# An antibody Fv against a Streptomyces PucR helix-turn-helix domain

The target was a PucR C-terminal helix-turn-helix domain-containing protein from an unclassified Streptomyces.

Target sequence: MRWAETAVQLIKKDLLPQGEVLHCTERVEELVLLPAQELIDASARRCLAPLDGLSPTQSRRLAETLLAWIETPGGAPEVAARLGVHPQTARYRLRQIRELWGDAIDEPDQRFEMLLVLRAQRLRGDLAPAQD

Starting Fv, numbered sequentially along each chain: VH: EVQLQQSGPELVQPGASVKISCKTSGYTFTDYYMHWVKQSHGKSLEWIGGIGDSESFTSYKQSFKDKATLTVDKSSSTAYMELNSLTSEDSAVYYCATDDFDYWGQGTLVTVSA VL: DILLTQSPAILSVSPGERVSFSCRASQSVSKFLHWFQQRINGSPRLLIEYASKSASGIPSRFSGSGSGTDFTLTINSVESEDIADYYCQQSRSDPVTFGSGTKLEIK

A model of the two together, with the target as the first chain:
Amino acid sequence: MRWAETAVQLIKKDLLPQGEVLHCTERVEELVLLPAQELIDASARRCLAPLDGLSPTQSRRLAETLLAWIETPGGAPEVAARLGVHPQTARYRLRQIRELWGDAIDEPDQRFEMLLVLRAQRLRGDLAPAQD
Amino acid sequence: EVQLQQSGPELVQPGASVKISCKTSGYTFTDYYMHWVKQSHGKSLEWIGGIGDSESFTSYKQSFKDKATLTVDKSSSTAYMELNSLTSEDSAVYYCATDDFDYWGQGTLVTVSA
Amino acid sequence: DILLTQSPAILSVSPGERVSFSCRASQSVSKFLHWFQQRINGSPRLLIEYASKSASGIPSRFSGSGSGTDFTLTINSVESEDIADYYCQQSRSDPVTFGSGTKLEIK
């Protein structure tokens, strides 16, 4: 597998910057996740199915909250800080997520698959970038 | 531009119920949790509970679970709090607030006459 | 429930002085402590969130500090419009709780 060839294909699709020197070992997530968009979309249809009945705006907000929850050790206050919202906003959205998925969000393999899908969606611009 | 307009003051008898409204504008009503806060004269602020886009998304402080009922009307962007079985201890100013606590209604004075 | 103890109950200062408000939590709330101002006959106004981050539109003379259990709100140079009650609030644990308040008076 040649990482440079993968990077050239992603640049042609405007998924990586053009005209910059690319250090492939600094772009591992992009080089692994962005070429796999068809697999990512198939996985998203399964693991994010509970979002299908929501408006696009609410779906994005809950997806962003779910990603923050998976990435963040701790509870709602820490999720809130990562999202840049008040802790009660985060608690409300986490309750909605719990009602939609039930205990599946606690299952480690499910969380890992959700993490992969949501990270790929953020990389391609479907979700807001991470907060500091 | 965000505004929360509460219903006017209430003078009620012990044992009655009262329903306070909080009409919102300047944001998408269903995107954020609405808080309700009590302030008795000479006392601090006390969180009562909150509600999202329906009654299925409510939470209450334990001491208010049998006292307050929170509802919403999404079509009018209005939240409601009903207080039942009023006593003099329920005399207070009641506030609604946005989920960031950055915008507050003007307060509704409830006075329970002895 | 997390108890927030504010001291003193009343602060009386002259215009231009520096004043500090204390808030102590009964257990750690990390940085999830917020400060509110309430002028007479007014609604609460958010001043500081996450212990030290100024809310939108808040004058720079207001600042916050602390983490864990001990928190401070500071007004660097008090103005007459700062006459108000000041409350801390924790959002680390359910339910959200508020402190007892400190009244600021201007001599």

All structures and changes in binding described here were computed, not measured.

## Heavy D to N at position 99

Swapping D to N at heavy position 99 was predicted to destabilize binding. In CDR-H3, D99 had rested against target T89 and hydrogen-bonded to it, while its backbone bonded to target H86. Asparagine keeps the size but drops the charge and turns an acceptor into a donor, which may have upset that arrangement. The mutant could not be placed reliably on the target, and the starting Fv remained the working design.

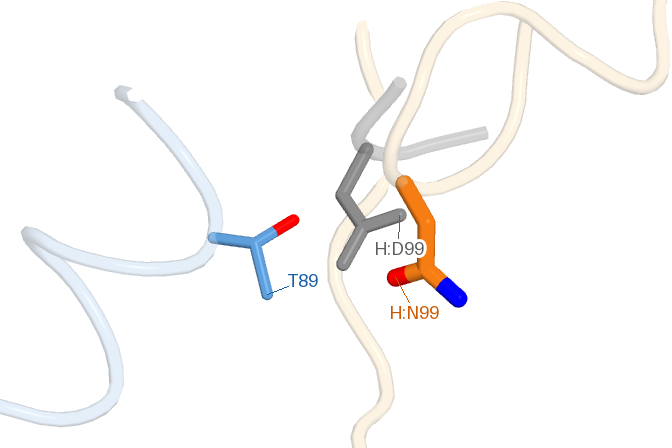
Heavy D to N at position 99 beside target T89, with the old side chain gray, the new one orange and target residues blue. In every panel, a dashed line is a polar contact in that particular model; the description keeps to bonds found in a majority of the models.

## Heavy F to Y at position 57

For F to Y at heavy position 57, the predicted change in binding was essentially none. This CDR-H2 phenylalanine lay against Y92, Q96 and E99 on a target helix. Tyrosine retains the ring, but its placement was too uncertain to say what the hydroxyl did. F57 stayed.

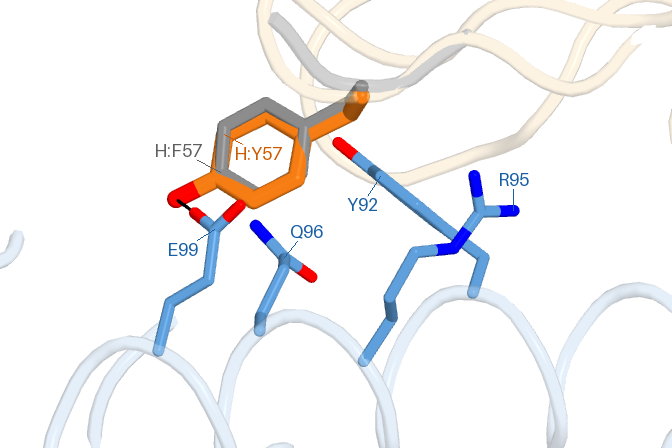
Heavy F to Y at position 57, with target Y92, R95, Q96 and E99.

## Heavy D to S at position 99, light R to K at position 92

With D to S at heavy position 99 and R to K at light position 92, the modelled association improved. Heavy S99 sat against target T89 and bonded to it through both side chain and backbone, the latter having previously engaged target H86. In CDR-L3, K92 kept the salt bridge to target E78 and the backbone bond to target R91, but no longer touched target P77. Elsewhere, light Y50 gained contact with target A81, and heavy Y33 lost contact with target R95.

A small hydroxyl plausibly suits the space beside T89, though neither swap can be credited alone. Both entered the working design.

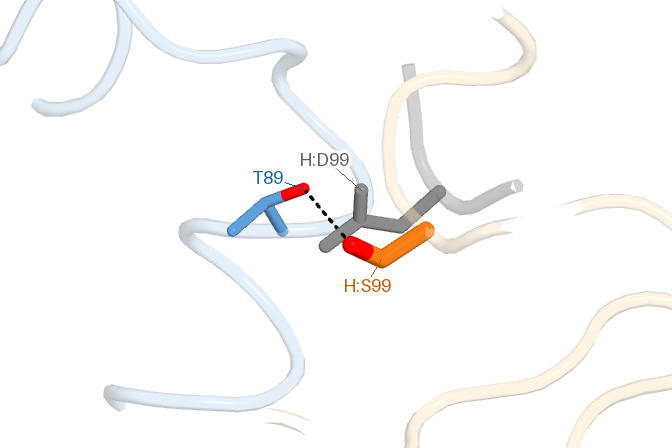
Heavy D to S at position 99, with target T89.

## Heavy Y to N at position 33

Changing Y to N at heavy position 33 greatly weakened predicted binding. The CDR-H1 tyrosine had leaned on target Y92, and a short amide offers much less surface to an aromatic neighbour. That is a likely explanation, although no dependable model of the complex emerged. The swap was dropped.

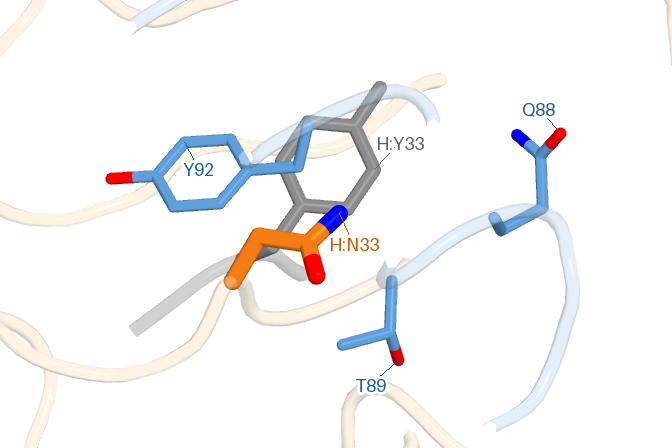
Heavy Y to N at position 33, with target Q88, T89 and Y92.

## Heavy D to Y at position 100, light Y to F at position 50

The computed outcome of D to Y at heavy position 100 with Y to F at light position 50 was a large loss of engagement. Heavy D100 had nestled against target H86, hydrogen-bonding to its backbone and to target T89. Light Y50, in CDR-L2, had contacted target A81 and P87 and bonded to the backbone of target V85.

One swap put a bulky ring in place of a compact acceptor, and the other removed a hydroxyl. Either could have loosened the hold on this target loop, but the mutant's position was unresolved. Neither was kept.

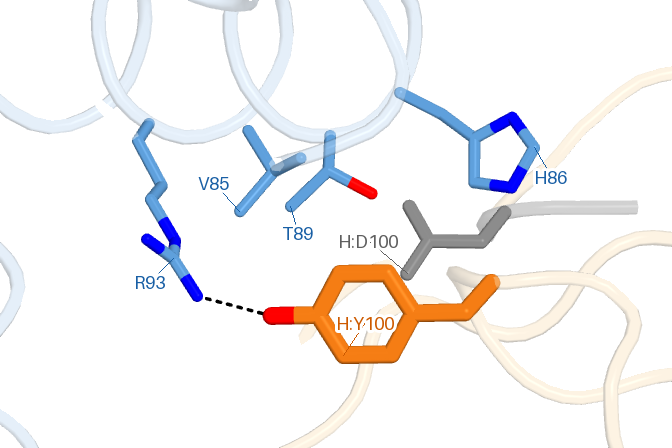
Heavy D to Y at position 100, with target V85, H86, T89 and R93.

## Heavy G to S at position 52, heavy D to N at position 100

After G to S at heavy position 52 and D to N at heavy position 100, predicted binding moved sharply downward. G52, in CDR-H2, had only grazed target Y92, whereas D100 was bonded to target H86 and T89. Again there was no trustworthy arrangement to inspect.

Both replacements of D100 had now accompanied large losses, suggesting that the carboxylate mattered. Each came with another swap, however, and adding a side chain at a glycine can itself strain a loop. The working design was unchanged.

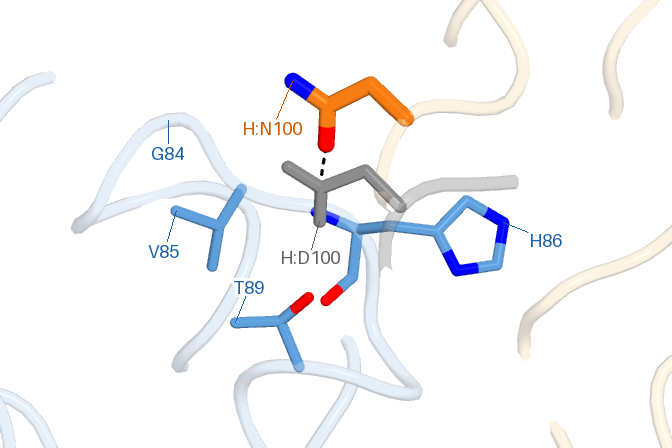
Heavy D to N at position 100, with target G84, V85, H86 and T89.

## Heavy F to I at position 57, light D to E at position 94

Together, F to I at heavy position 57 and D to E at light position 94 were predicted to stabilize binding. Heavy I57 covered target Y92, R95, Q96 and E99, as phenylalanine had in the working design, so a ring was unnecessary for those contacts.

The visible change was in CDR-L3. Light D94 had formed a salt bridge with target R91. The longer E94 still lay against R91, but paired with target R95 instead and also touched and hydrogen-bonded to target Q88. The extra reach may have helped, though the swaps were not separated. Both were carried forward.

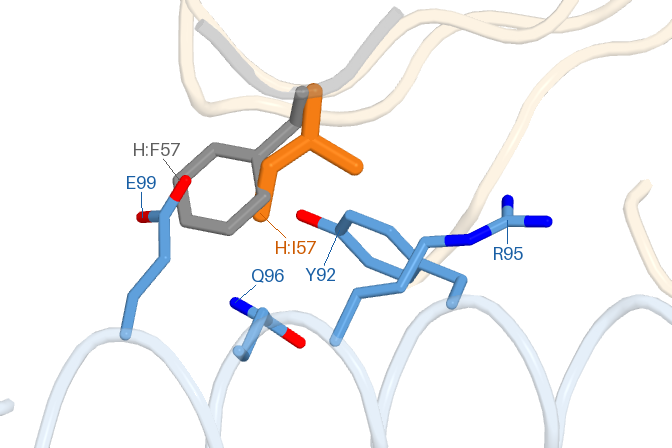
Heavy F to I at position 57, with target Y92, R95, Q96 and E99.

## Heavy S to A at position 54, heavy I to Y at position 57

For S to A at heavy position 54 with I to Y at heavy position 57, the computed change in binding was negligible. Neither residue at position 54 made a lasting target contact. Y57 retained target Y92, Q96 and E99 but lost R95, and the salt bridge from light E94 to that arginine also disappeared. Position 57 appeared to tolerate several sizeable, uncharged side chains. The working design kept S54 and I57.

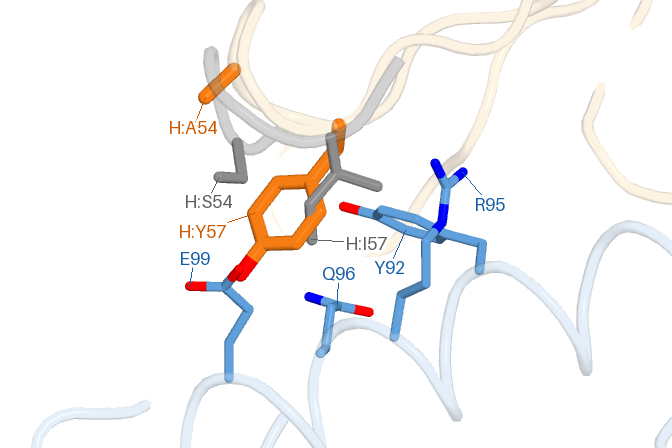
Heavy I to Y at position 57 and S to A at position 54, with target Y92, R95, Q96 and E99.

## Light S to D at position 93

With S to D at light position 93, the predicted association improved. The contacts did not explain it: both residues merely brushed target R91, and light K92 lost its salt bridge to target E78. Added negative charge near target R91 and R95 may have helped at longer range. D93 joined the working design.

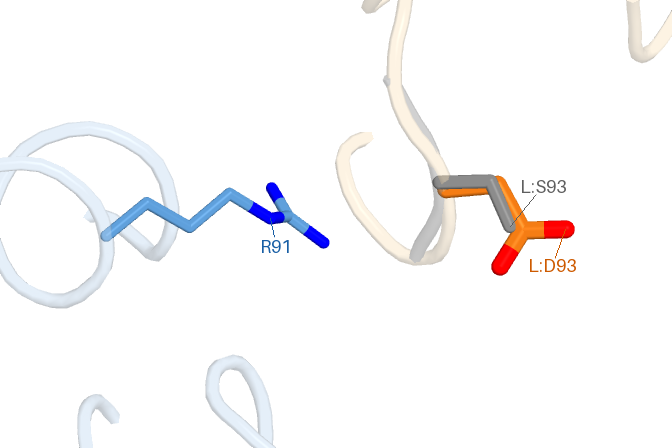
Light S to D at position 93, with target R91.

## Light D to S at position 93, light E to S at position 94

Changing D to S at light position 93 and E to S at light position 94 weakened predicted binding. Position 93 remained at the fringe of target R91. S94 gave up the glutamate's contacts with target Q88 and its salt bridge to target R95, and scarcely reached R91.

The bridge between light K92 and target E78 returned but did not compensate. The result fitted a preference for acids here, although reversing the previous gain could itself account for the loss. Both acids stayed.

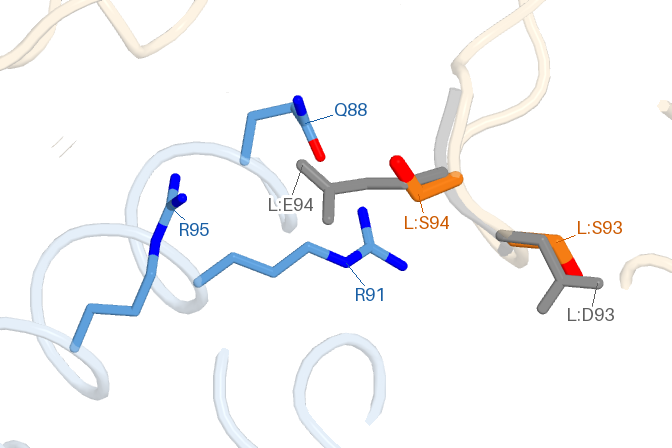
Light E to S at position 94 and D to S at position 93, with target Q88, R91 and R95.

## Heavy D to S at position 53

The predicted outcome of D to S at heavy position 53 was no real change in engagement. This CDR-H2 aspartate had hydrogen-bonded to target Y92 in the starting Fv, but by now it only skimmed that residue, as did serine. There was apparently little to lose, and D53 was retained.

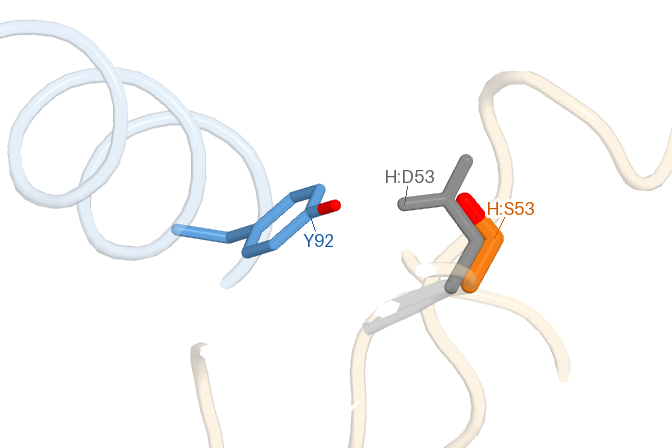
Heavy D to S at position 53, with target Y92.

## Light F to W at position 32, light V to M at position 96

After F to W at light position 32 and V to M at light position 96, modelled binding moved steeply downward. In CDR-L1, W32 kept the phenylalanine's contacts with target P77 and E78 and added A81. In CDR-L3, M96 met target Q88, as valine had.

The losses lay elsewhere: light Y50 left target A81, heavy F101 left target Q88, and heavy S99 lost a hydrogen bond to target T89. One or both larger side chains may have displaced their neighbours from the target. Neither was adopted.

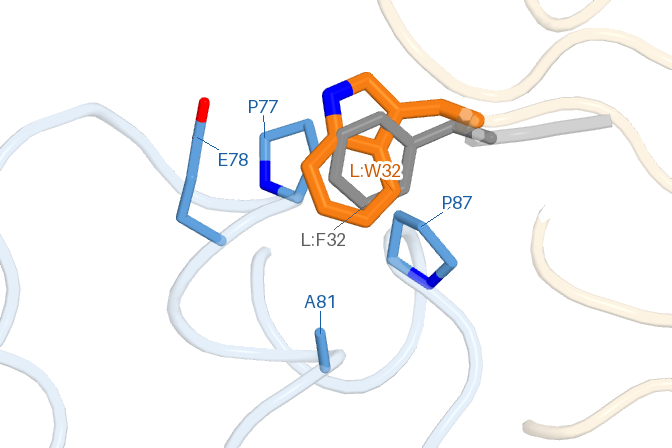
Light F to W at position 32, with target P77, E78, A81 and P87.

## Heavy Y to N at position 33

In the current working design, Y to N at heavy position 33 was predicted to destabilize binding, though less severely than before. This time the complex could be modelled, and N33 still touched target Y92. Contact alone was evidently insufficient, presumably because the amide could not match the tyrosine's broad face. Y33 stayed.

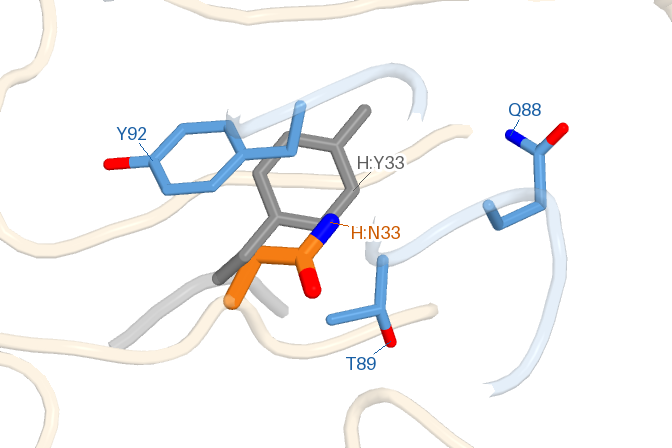
Heavy Y to N at position 33, with target Q88, T89 and Y92.

## Light F to L at position 32

For F to L at light position 32, the predicted change in binding was a large decrease. Leucine preserved the contact with target P77 but lost E78. A flat ring fits well against proline and can cover the adjoining residue, so shape probably mattered as well as hydrophobicity. With the tryptophan mutant, this suggested a narrow size preference, though only leucine was tested alone. F32 was kept.

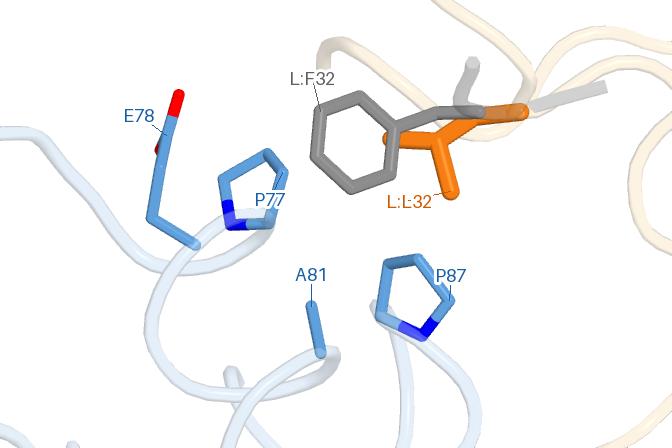
Light F to L at position 32, with target P77, E78, A81 and P87.

## Heavy I to E at position 57, heavy S to G at position 99

With I to E at heavy position 57 and S to G at heavy position 99, the computed association deteriorated. Heavy E57 kept only target Y92 and brought its negative charge close to target E99. Heavy G99 retained the backbone bond to target T89 but had no side chain to offer it.

Heavy Y33 and W47 gained contact with target Q88, while heavy F101 lost it. The hydrogen bond from heavy S56 to target E99 and the bridge from light E94 to target R95 also went. Repulsion and the missing hydroxyl were both plausible causes, and both swaps were discarded.

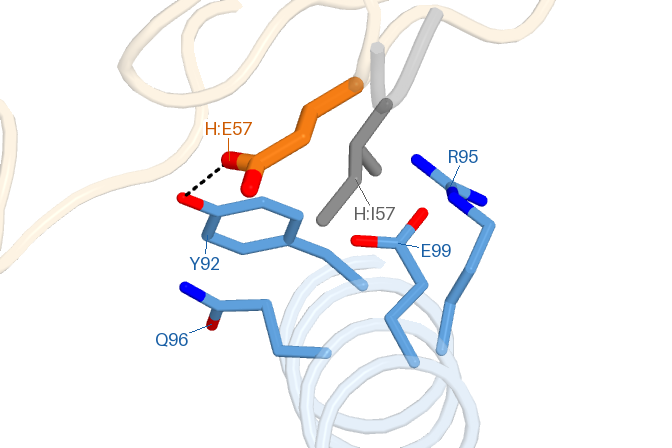
Heavy I to E at position 57, with target Y92, R95, Q96 and E99.

## Heavy Y to R at position 32, heavy S to E at position 59

Changing Y to R at heavy position 32 and S to E at heavy position 59 strengthened predicted binding. Position 32, in CDR-H1, was marginal to target Y92 before and after. In CDR-H2, S59 had hardly reached target R95, whereas E59 lay along it and formed a salt bridge.

Light E94 gave up target Q88 and now bridged to both target R91 and R95, and heavy D100 added a backbone bond to target T89. The new acid was the more obvious contributor, but it was not tested alone. Both swaps were kept.

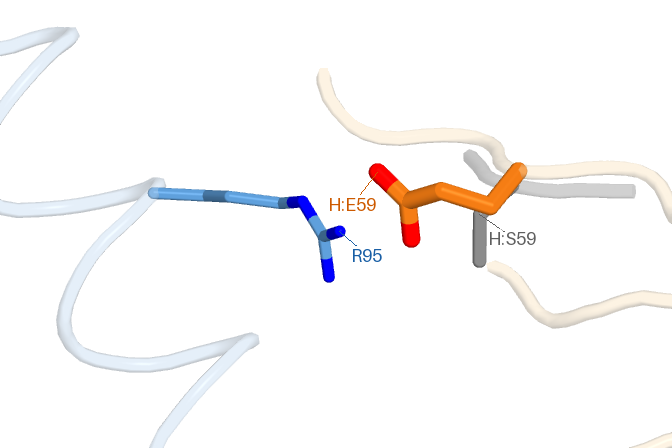
Heavy S to E at position 59, with target R95.

## The final design and what the target wants

That mutant was the best overall, with predicted binding far better than the starting Fv and a confidently modelled interface. It carried heavy R32, I57, E59 and S99, and light K92, D93 and E94.

Final Fv: VH: EVQLQQSGPELVQPGASVKISCKTSGYTFTDRYMHWVKQSHGKSLEWIGGIGDSESITEYKQSFKDKATLTVDKSSSTAYMELNSLTSEDSAVYYCATSDFDYWGQGTLVTVSA VL: DILLTQSPAILSVSPGERVSFSCRASQSVSKFLHWFQQRINGSPRLLIEYASKSASGIPSRFSGSGSGTDFTLTINSVESEDIADYYCQQSKDEPVTFGSGTKLEIK

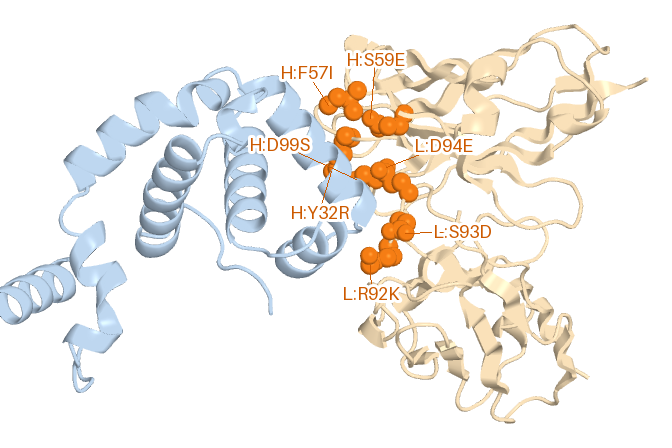
The final complex, with the target pale blue, the binder pale orange and side chains that differ from the start as orange spheres.

The predictions favored acids facing target R91 and R95, with glutamates at light 94 and heavy 59 reaching the arginines and aspartate at light 93 nearby. Around target V85 to T89, they favored precise hydrogen bonding from serine at heavy 99, aspartate at heavy 100 and tyrosine at light 50, although much of that evidence came from paired swaps. Heavy H35 and F101 and light H34, Q89 and S91 also lined this stretch but were never varied.

The clearest single-swap evidence favored aromatic rings: tyrosine at heavy 33 against target Y92, and phenylalanine at light 32 against target P77 and E78. Heavy 57 accommodated isoleucine, phenylalanine or tyrosine, while heavy 53 and 54 seemed to matter little.

The predictions argued against shrinking the rings at heavy 33 and light 32 or putting asparagine at heavy 99. Less directly, they disfavored replacing heavy D100, stripping the CDR-L3 acids, enlarging light 32 and 96 together, and placing an acid at heavy 57 beside target E99.